Interviewer: The target is a dinitrogenase iron-molybdenum cofactor biosynthesis protein from Eubacteriaceae.

Target sequence: MKIAVSYDQGQVFDHFGKTKQFKVFDTEGKGVKTKWIVDAPEQNKFMLVGFLKGIGADVLICGKIGKDARQMLTDRNIQIFAGVSGDADAAIEHLLQGQLKDDVSAVCTGNM

Starting binder: SVEEELERILQAIEKFPRLVSRALEKARKAGDEKGEREIEALYKRFFREQKKKYDEIKKRASQ

Computed backbone of the complex, before any changes:
């Protein structure tokens, strides 16, 4: 399973549409196999969603996310855990333990 | 329509990184830092070109 975290300096970044980096985790069962950091493309919902689909992400962990971006990701079979904050590696551990919750109320204004 | 043009850009973005994502993973596993940087440069160049198309569409739609 491939999990992308909207990322800034160890933390889950607070606005998906302004993501500058993703931390990408390759997992098998509850174990992290590899992790790596990649620069995000241009801060635009079309570019960010296309990038995540293109690298084969199955899951996105992020802060706030716009309704349109959420729909675009859902249409592409990418599961979303929004409204997440704090340490990125801790967020992954919570996800793998089945303890991370998607906050559907964590929306941005506008279409991002 | 504008929506159709934007969807075509999105489909192109989805297909291009798929082709190179395996190469990026392979370079990272092998510790090939030069190869990794070259692959990331291709991603950045491609996305910059798609952003230009997006911006042109939005500009025309606002006129």
């Amino acid at each position: 399973m491939k999990i992308a975290v909207s990322y800034d300096q160890g933390q889950v970044f607070d606005h998906f549409g302004k993501t500058k980096q993703f931390k990408v985790f390759d997992t098998e069962g509850k174990g992290v196999k590899t992790k790596w950091i990649v620069d995000a493309p241009e801060q635009n919902k079309f570019m960010l969603v296309g990038f995540l689909k293109g690298i084969g992400a199955d899951v996105l962990i992020c802060g706030k996310i716009g309704k349109d971006a959420r729909q675009m990701l859902t249409d592409r079979n990418i599961q979303i855990f929004a409204g997440v904050s704090g340490d990125a590696d801790a967020a992954i551990e919570h996800l793998l333990q089945g303890q991370l919750k998607d906050d559907v109320s964590a929306v941005c204004t506008g279409n991002m | 329509s504008v929506e159709e043009e934007l969807e075509r850009i999105l489909q192109a973005i989805e297909k291009f990184p798929r082709l190179v994502s395996r190469a990026l993973e392979k370079a990272r596993k092998a510790g090939d830092e030069k190869g990794e940087r070259e692959i990331e440069a291709l991603y950045k160049r491609f996305f910059r070109e798609q952003k230009k198309k997006y911006d042109e569409i939005k500009k025309r739609a606002s006129q």

Designer: Every structure and every effect on binding here comes from computer prediction, with nothing measured.

Interviewer: The first step is E14A, in the binder's first helix. What happens?

Designer: It comes out behind in the prediction. E14 lies against the target's K53 and forms a salt bridge with its R76. Alanine is short and uncharged, and the variant has no reliable pose, which suggests that the charge pairing matters.

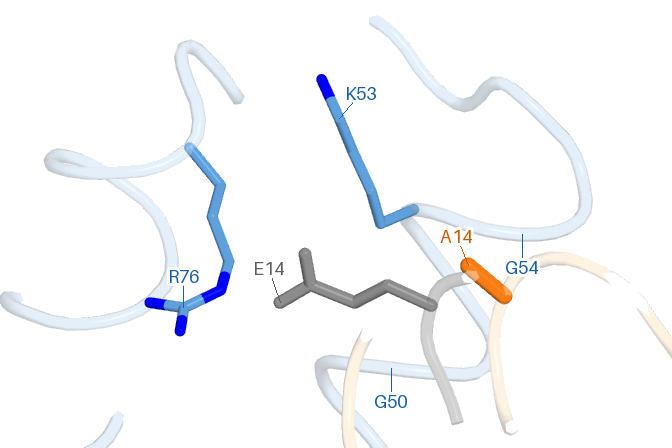
E14A near the target's G50, K53, G54 and R76, with the old side chain gray, the new one orange and target residues blue. Each close-up shows one of several predicted models, with close polar atoms joined by dashes; the description keeps to bonds found in a majority of the models.

Interviewer: What about E7L with Q50Y?

Designer: The pair falls behind the starting design. E7 also pairs with the target's R76, while Q50, in the second helix, rests on the target's M47. Leucine removes a charge and tyrosine adds bulk, but the binder's placement is uncertain and neither substitution can be singled out.

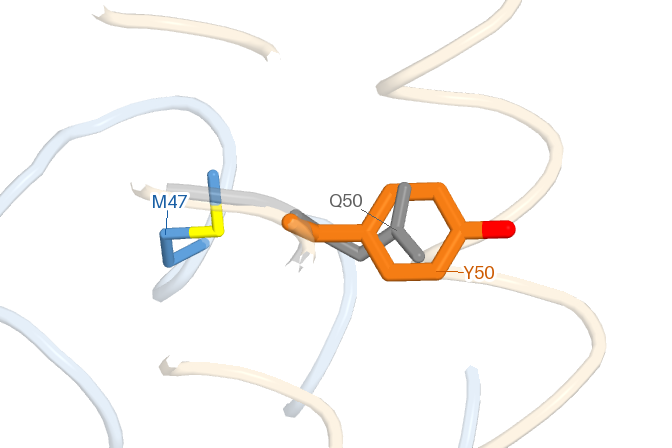
Q50Y beside the target's M47, with the variant laid onto the earlier design's pose.

Interviewer: And K44E, in the second helix?

Designer: That ends up behind too. K44 makes a salt bridge with the target's D39. No trustworthy pose emerges for glutamate, but setting one acid beside another would plausibly turn attraction into repulsion.

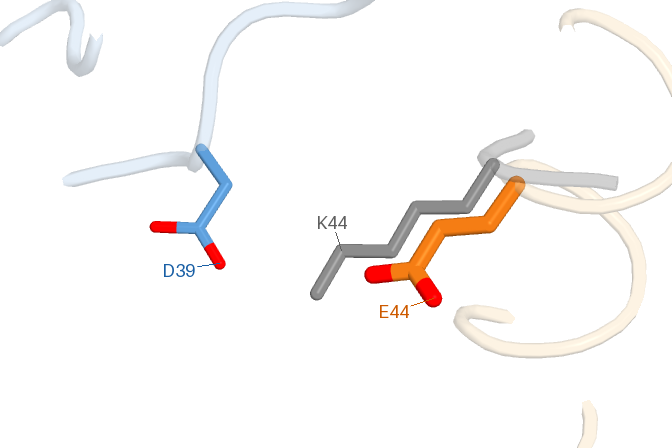
K44E beside the target's D39.

Interviewer: How does I13K fare?

Designer: The prediction puts it behind. I13 sits against M47 and G50 on a target helix. Lysine probably brings an unwelcome charge to this nonpolar patch, though the modelled complex is too uncertain to show it.

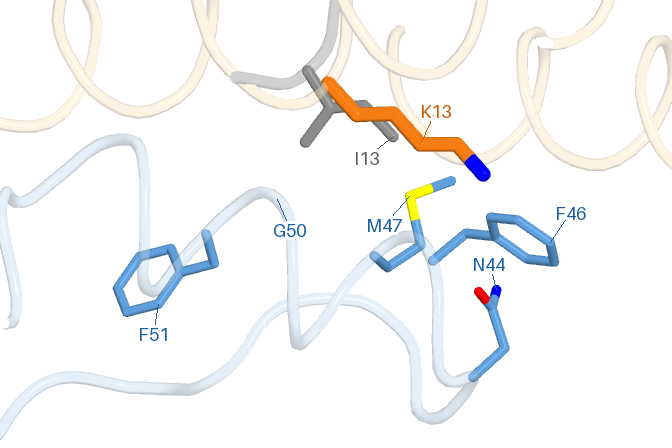
I13K with the target's N44, F46, M47, G50 and F51.

Interviewer: What does S21W do?

Designer: It comes out far ahead and becomes the current lead. Serine, in the first helix, touches only the target's I55. Tryptophan keeps that contact and reaches V24, W36 and V38 on the target's strands. The binder's L24 loses touch with W36, but covering this hydrophobic surface with a broad ring apparently more than compensates.

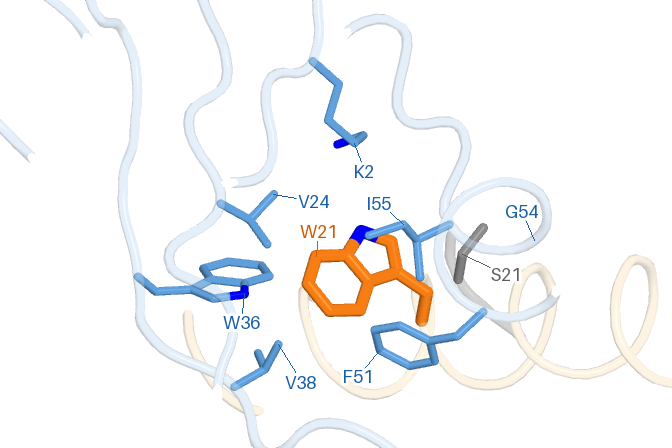
S21W with the target's K2, V24, W36, V38, F51, G54 and I55.

Interviewer: With W21 in place, what about F47Y?

Designer: It trails the current lead. Both rings, on the second helix, meet the target's P41, M47 and F51, so the contacts don't explain the difference. The added hydroxyl may be costly in such nonpolar surroundings.

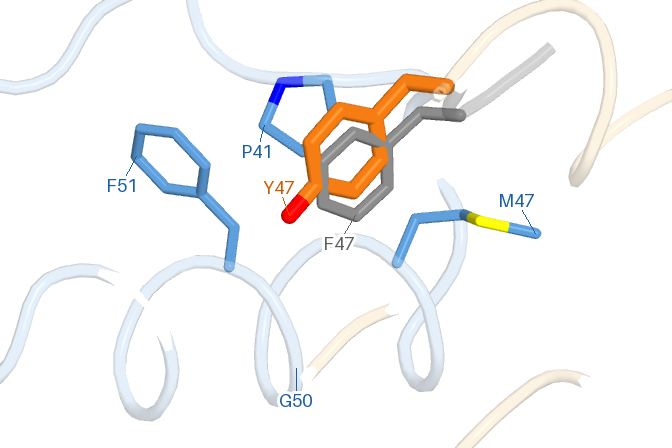
F47Y with the target's P41, M47, G50 and F51.

Interviewer: And F47I?

Designer: Far behind, and without a dependable pose. Isoleucine is hydrophobic, but shorter and branched. Taken with the tyrosine result, this suggests that the site prefers a flat, wholly nonpolar ring.

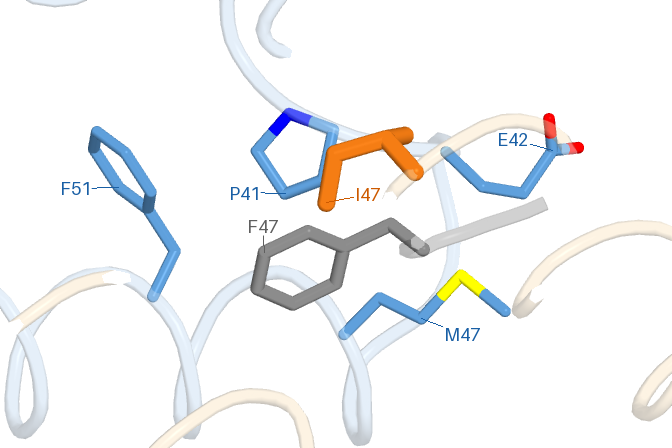
F47I with the target's P41, E42, M47 and F51.

Interviewer: How does W21N compare?

Designer: It drops well behind the current lead, and the prediction cannot place it with confidence. A small, polar asparagine presumably cannot replace tryptophan's coverage of the target's V24, W36, V38 and I55.

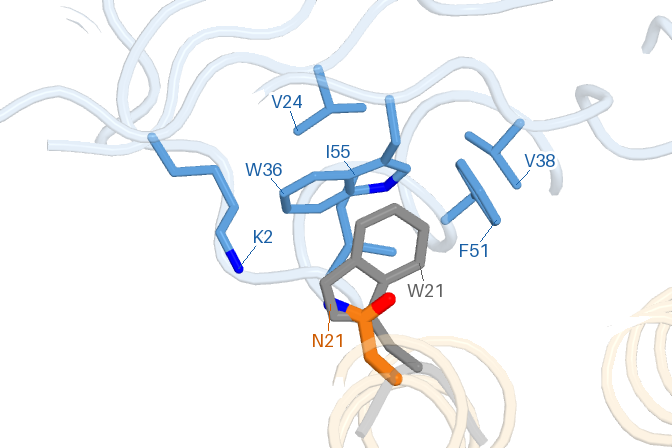
W21N with the target's K2, V24, W36, V38, F51 and I55.

Interviewer: What comes of E14K together with Y43L?

Designer: They land far behind, with no settled pose. E14K puts a positive charge where glutamate pairs with the target's R76 and touches G50 and K53. In the current lead, Y43 on the second helix hydrogen-bonds to the backbone of the target's D39 and lies against D39 and F51. Leucine's side chain cannot form that bond. Either substitution, or both, could be responsible.

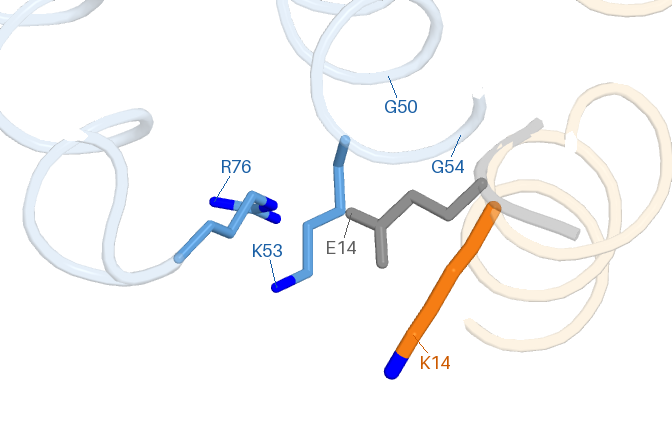
E14K with the target's G50, K53, G54 and R76.

Interviewer: And Y43H alone?

Designer: That is also behind by a wide margin. Histidine still touches the target's F51 but loses D39, including the backbone hydrogen bond. Tyrosine's longer reach and its hydroxyl seem to be what this position needs.

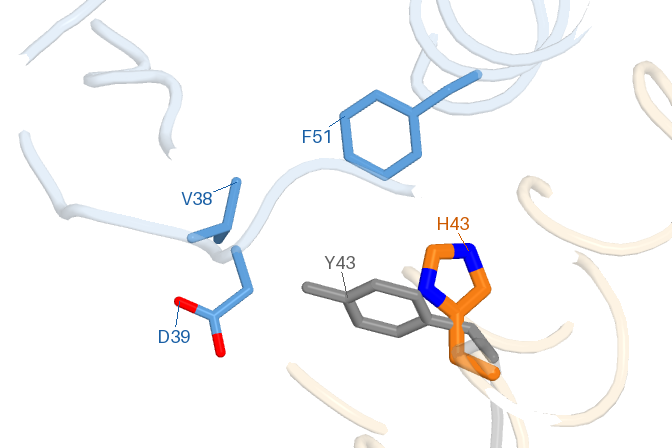
Y43H with the target's V38, D39 and F51.

Interviewer: Where does W21I land?

Designer: Behind the current lead. Isoleucine keeps the target's W36 and I55 and picks up F51, but gives up V24 and V38. Elsewhere, the binder's E25 loses its salt bridge with the target's K2, and the binder's K51 leaves M47. It does less badly than asparagine, so both hydrophobicity and size probably count.

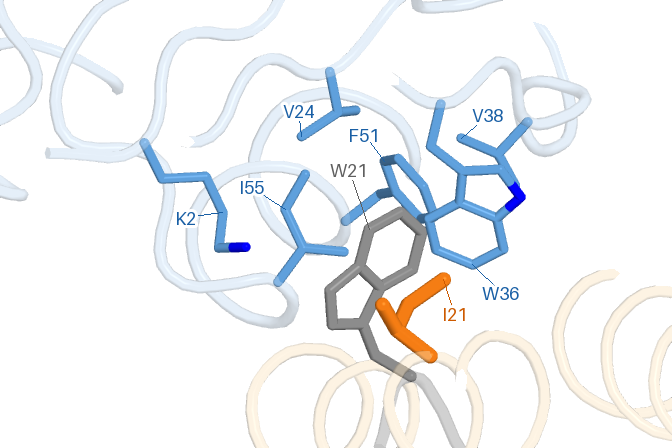
W21I with the target's K2, V24, W36, V38, F51 and I55.

Interviewer: What about L10M, in the first helix?

Designer: It moves far ahead and is the new current lead. Leucine at this stage touches only the target's F46, whereas methionine also reaches R76. The binder's I9 and I13 now meet F46 and its Y43 meets P41, although W21 slips off V24. The longer, flexible side chain may let the binder settle more closely against the target.

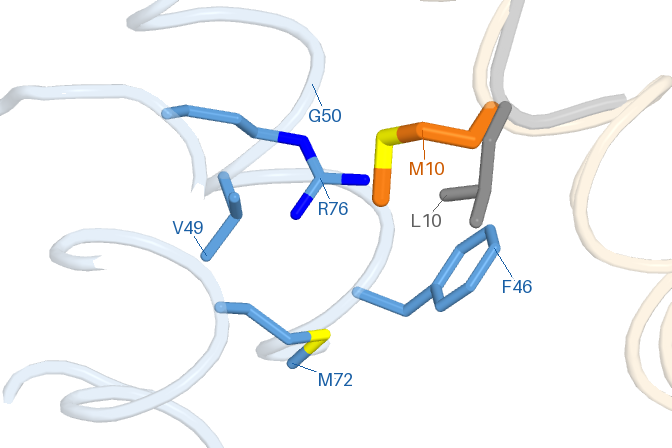
L10M with the target's F46, V49, G50, M72 and R76.

Interviewer: Carrying M10 and W21 forward, what does Q50V do?

Designer: The prediction places it far behind. Valine touches the target's M47 just as glutamine does, and W21 regains V24, but I9 and I13 come away from F46, and Y43 from P41. Valine branches close to the backbone and suits helices poorly, so it may disturb the fit beyond its own site.

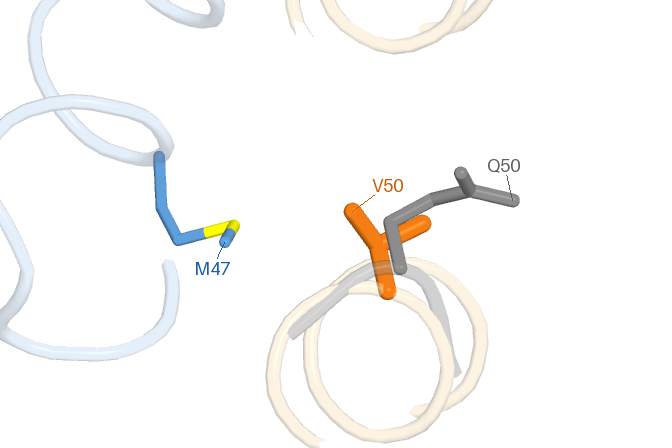
Q50V beside the target's M47.

Interviewer: And E40N, also in the second helix?

Designer: It comes out a long way behind. E40 sits near the target's D39, a like charge, and asparagine makes no lasting contact with the target. Removing that repulsion might be expected to help, so the contacts leave this unexplained. Glutamate may simply support the helix better.

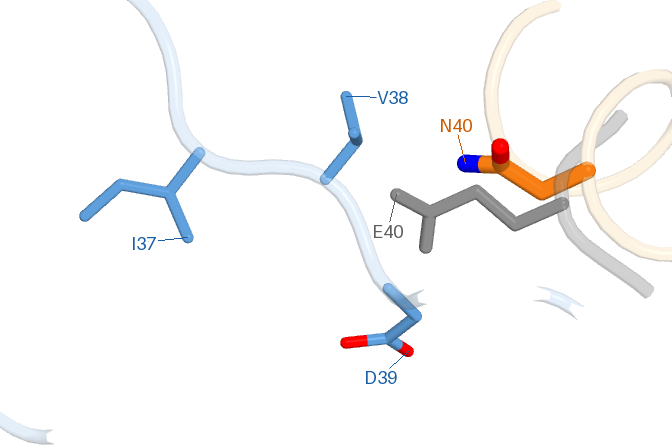
E40N with the target's I37, V38 and D39.

Interviewer: How does the binder's K51S do?

Designer: It falls behind. Lysine stretches along the target's E42, N44 and M47, while serine keeps E42 and M47 but misses N44. Lost reach is a likely cause, perhaps along with losing a positive charge near E42.

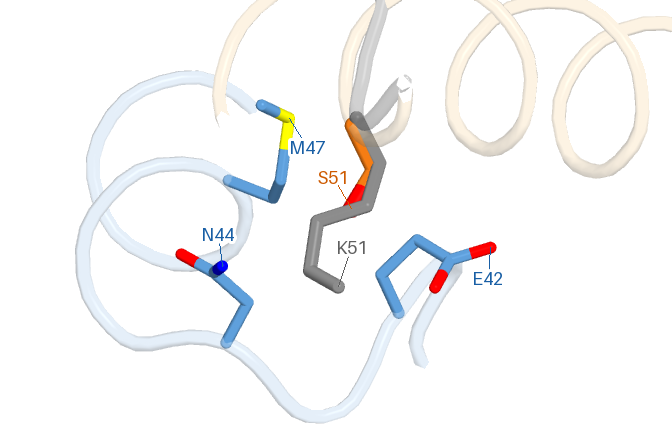
K51S with the target's E42, N44 and M47.

Interviewer: What happens with P17Q and R28K, both in the first helix?

Designer: Together they come out ahead, giving a new current lead. Q17 keeps proline's contacts with the target's F51 and G54 and adds I55. K28 stays on the target's W36 but lacks arginine's hydrogen bond to the I37 backbone. Elsewhere, E7 regains its salt bridge with R76, M10 reaches G50, and W21 returns to V24. Replacing a proline may ease strain in the helix, but neither substitution is tested alone, so the credit stays with the pair.

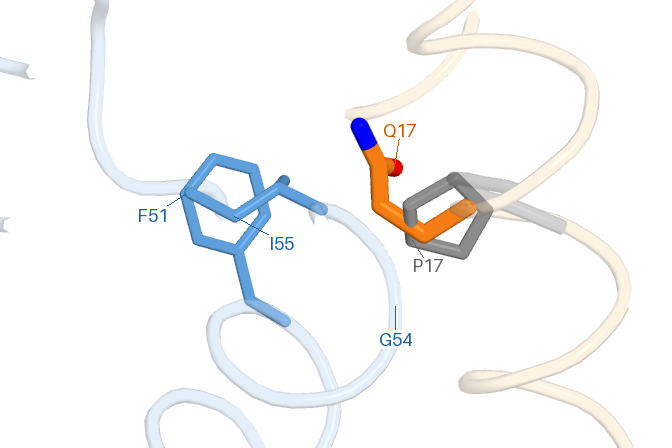
P17Q with the target's F51, G54 and I55.

Interviewer: And R48F with Q50W, in the second helix?

Designer: That combination is far behind, with no credible placement on the target. Phenylalanine cannot keep R48's salt bridge with the target's E42, and tryptophan may crowd the spot where Q50 meets M47. Their effects cannot be separated.

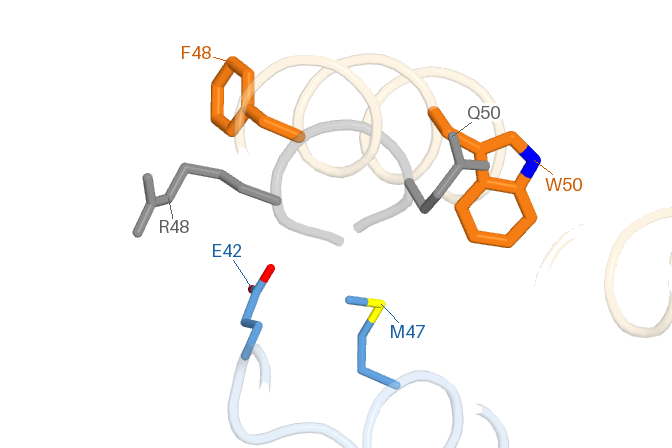
Q50W and R48F with the target's E42 and M47.

Interviewer: Which design is best overall?

Designer: The one carrying L10M, P17Q, S21W and R28K. It comes out far ahead of the start in the prediction, with a confidently modelled interface.

Its sequence is: SVEEELERIMQAIEKFQRLVWRALEKAKKAGDEKGEREIEALYKRFFREQKKKYDEIKKRASQ

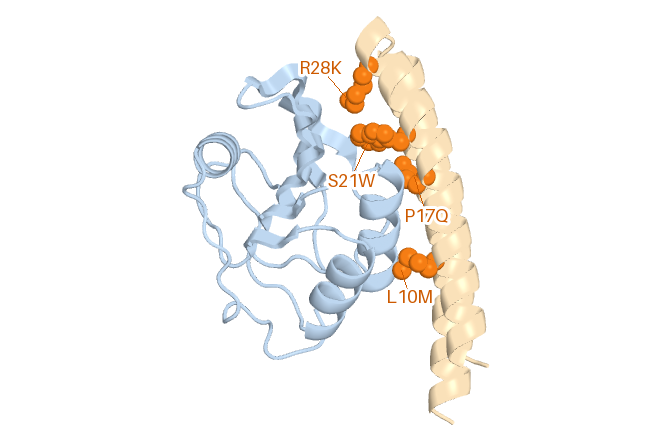
The final complex, with the target pale blue, the binder pale orange and side chains that differ from the start as orange spheres.

Interviewer: What does this target want from a binder?

Designer: The predictions favor well-fitted hydrophobic side chains flanked by complementary charges. On the binder's first helix, that means a large aromatic at 21 over the target's V24, V38 and I55, methionine at 10 against F46, and a nonpolar residue at 13 against M47 and G50. Q17 and K28 are favored as a pair. On the second helix, they favor phenylalanine at 47 among the target's P41, M47 and F51, and tyrosine at 43 to reach the D39 backbone.

Around these, the favored charges are an acid at 14 facing the target's R76 and a base at 44 facing D39. The binder's E7 and R48 also make salt bridges, though neither is tested alone. Glutamine at 50, a long lysine at 51 and, for less clear reasons, glutamate at 40 are worth keeping. The predictions argue against breaking those charge pairs, putting a charge at 13 or a hydroxyl on the ring at 47, and shrinking the aromatics at 21, 43 or 47.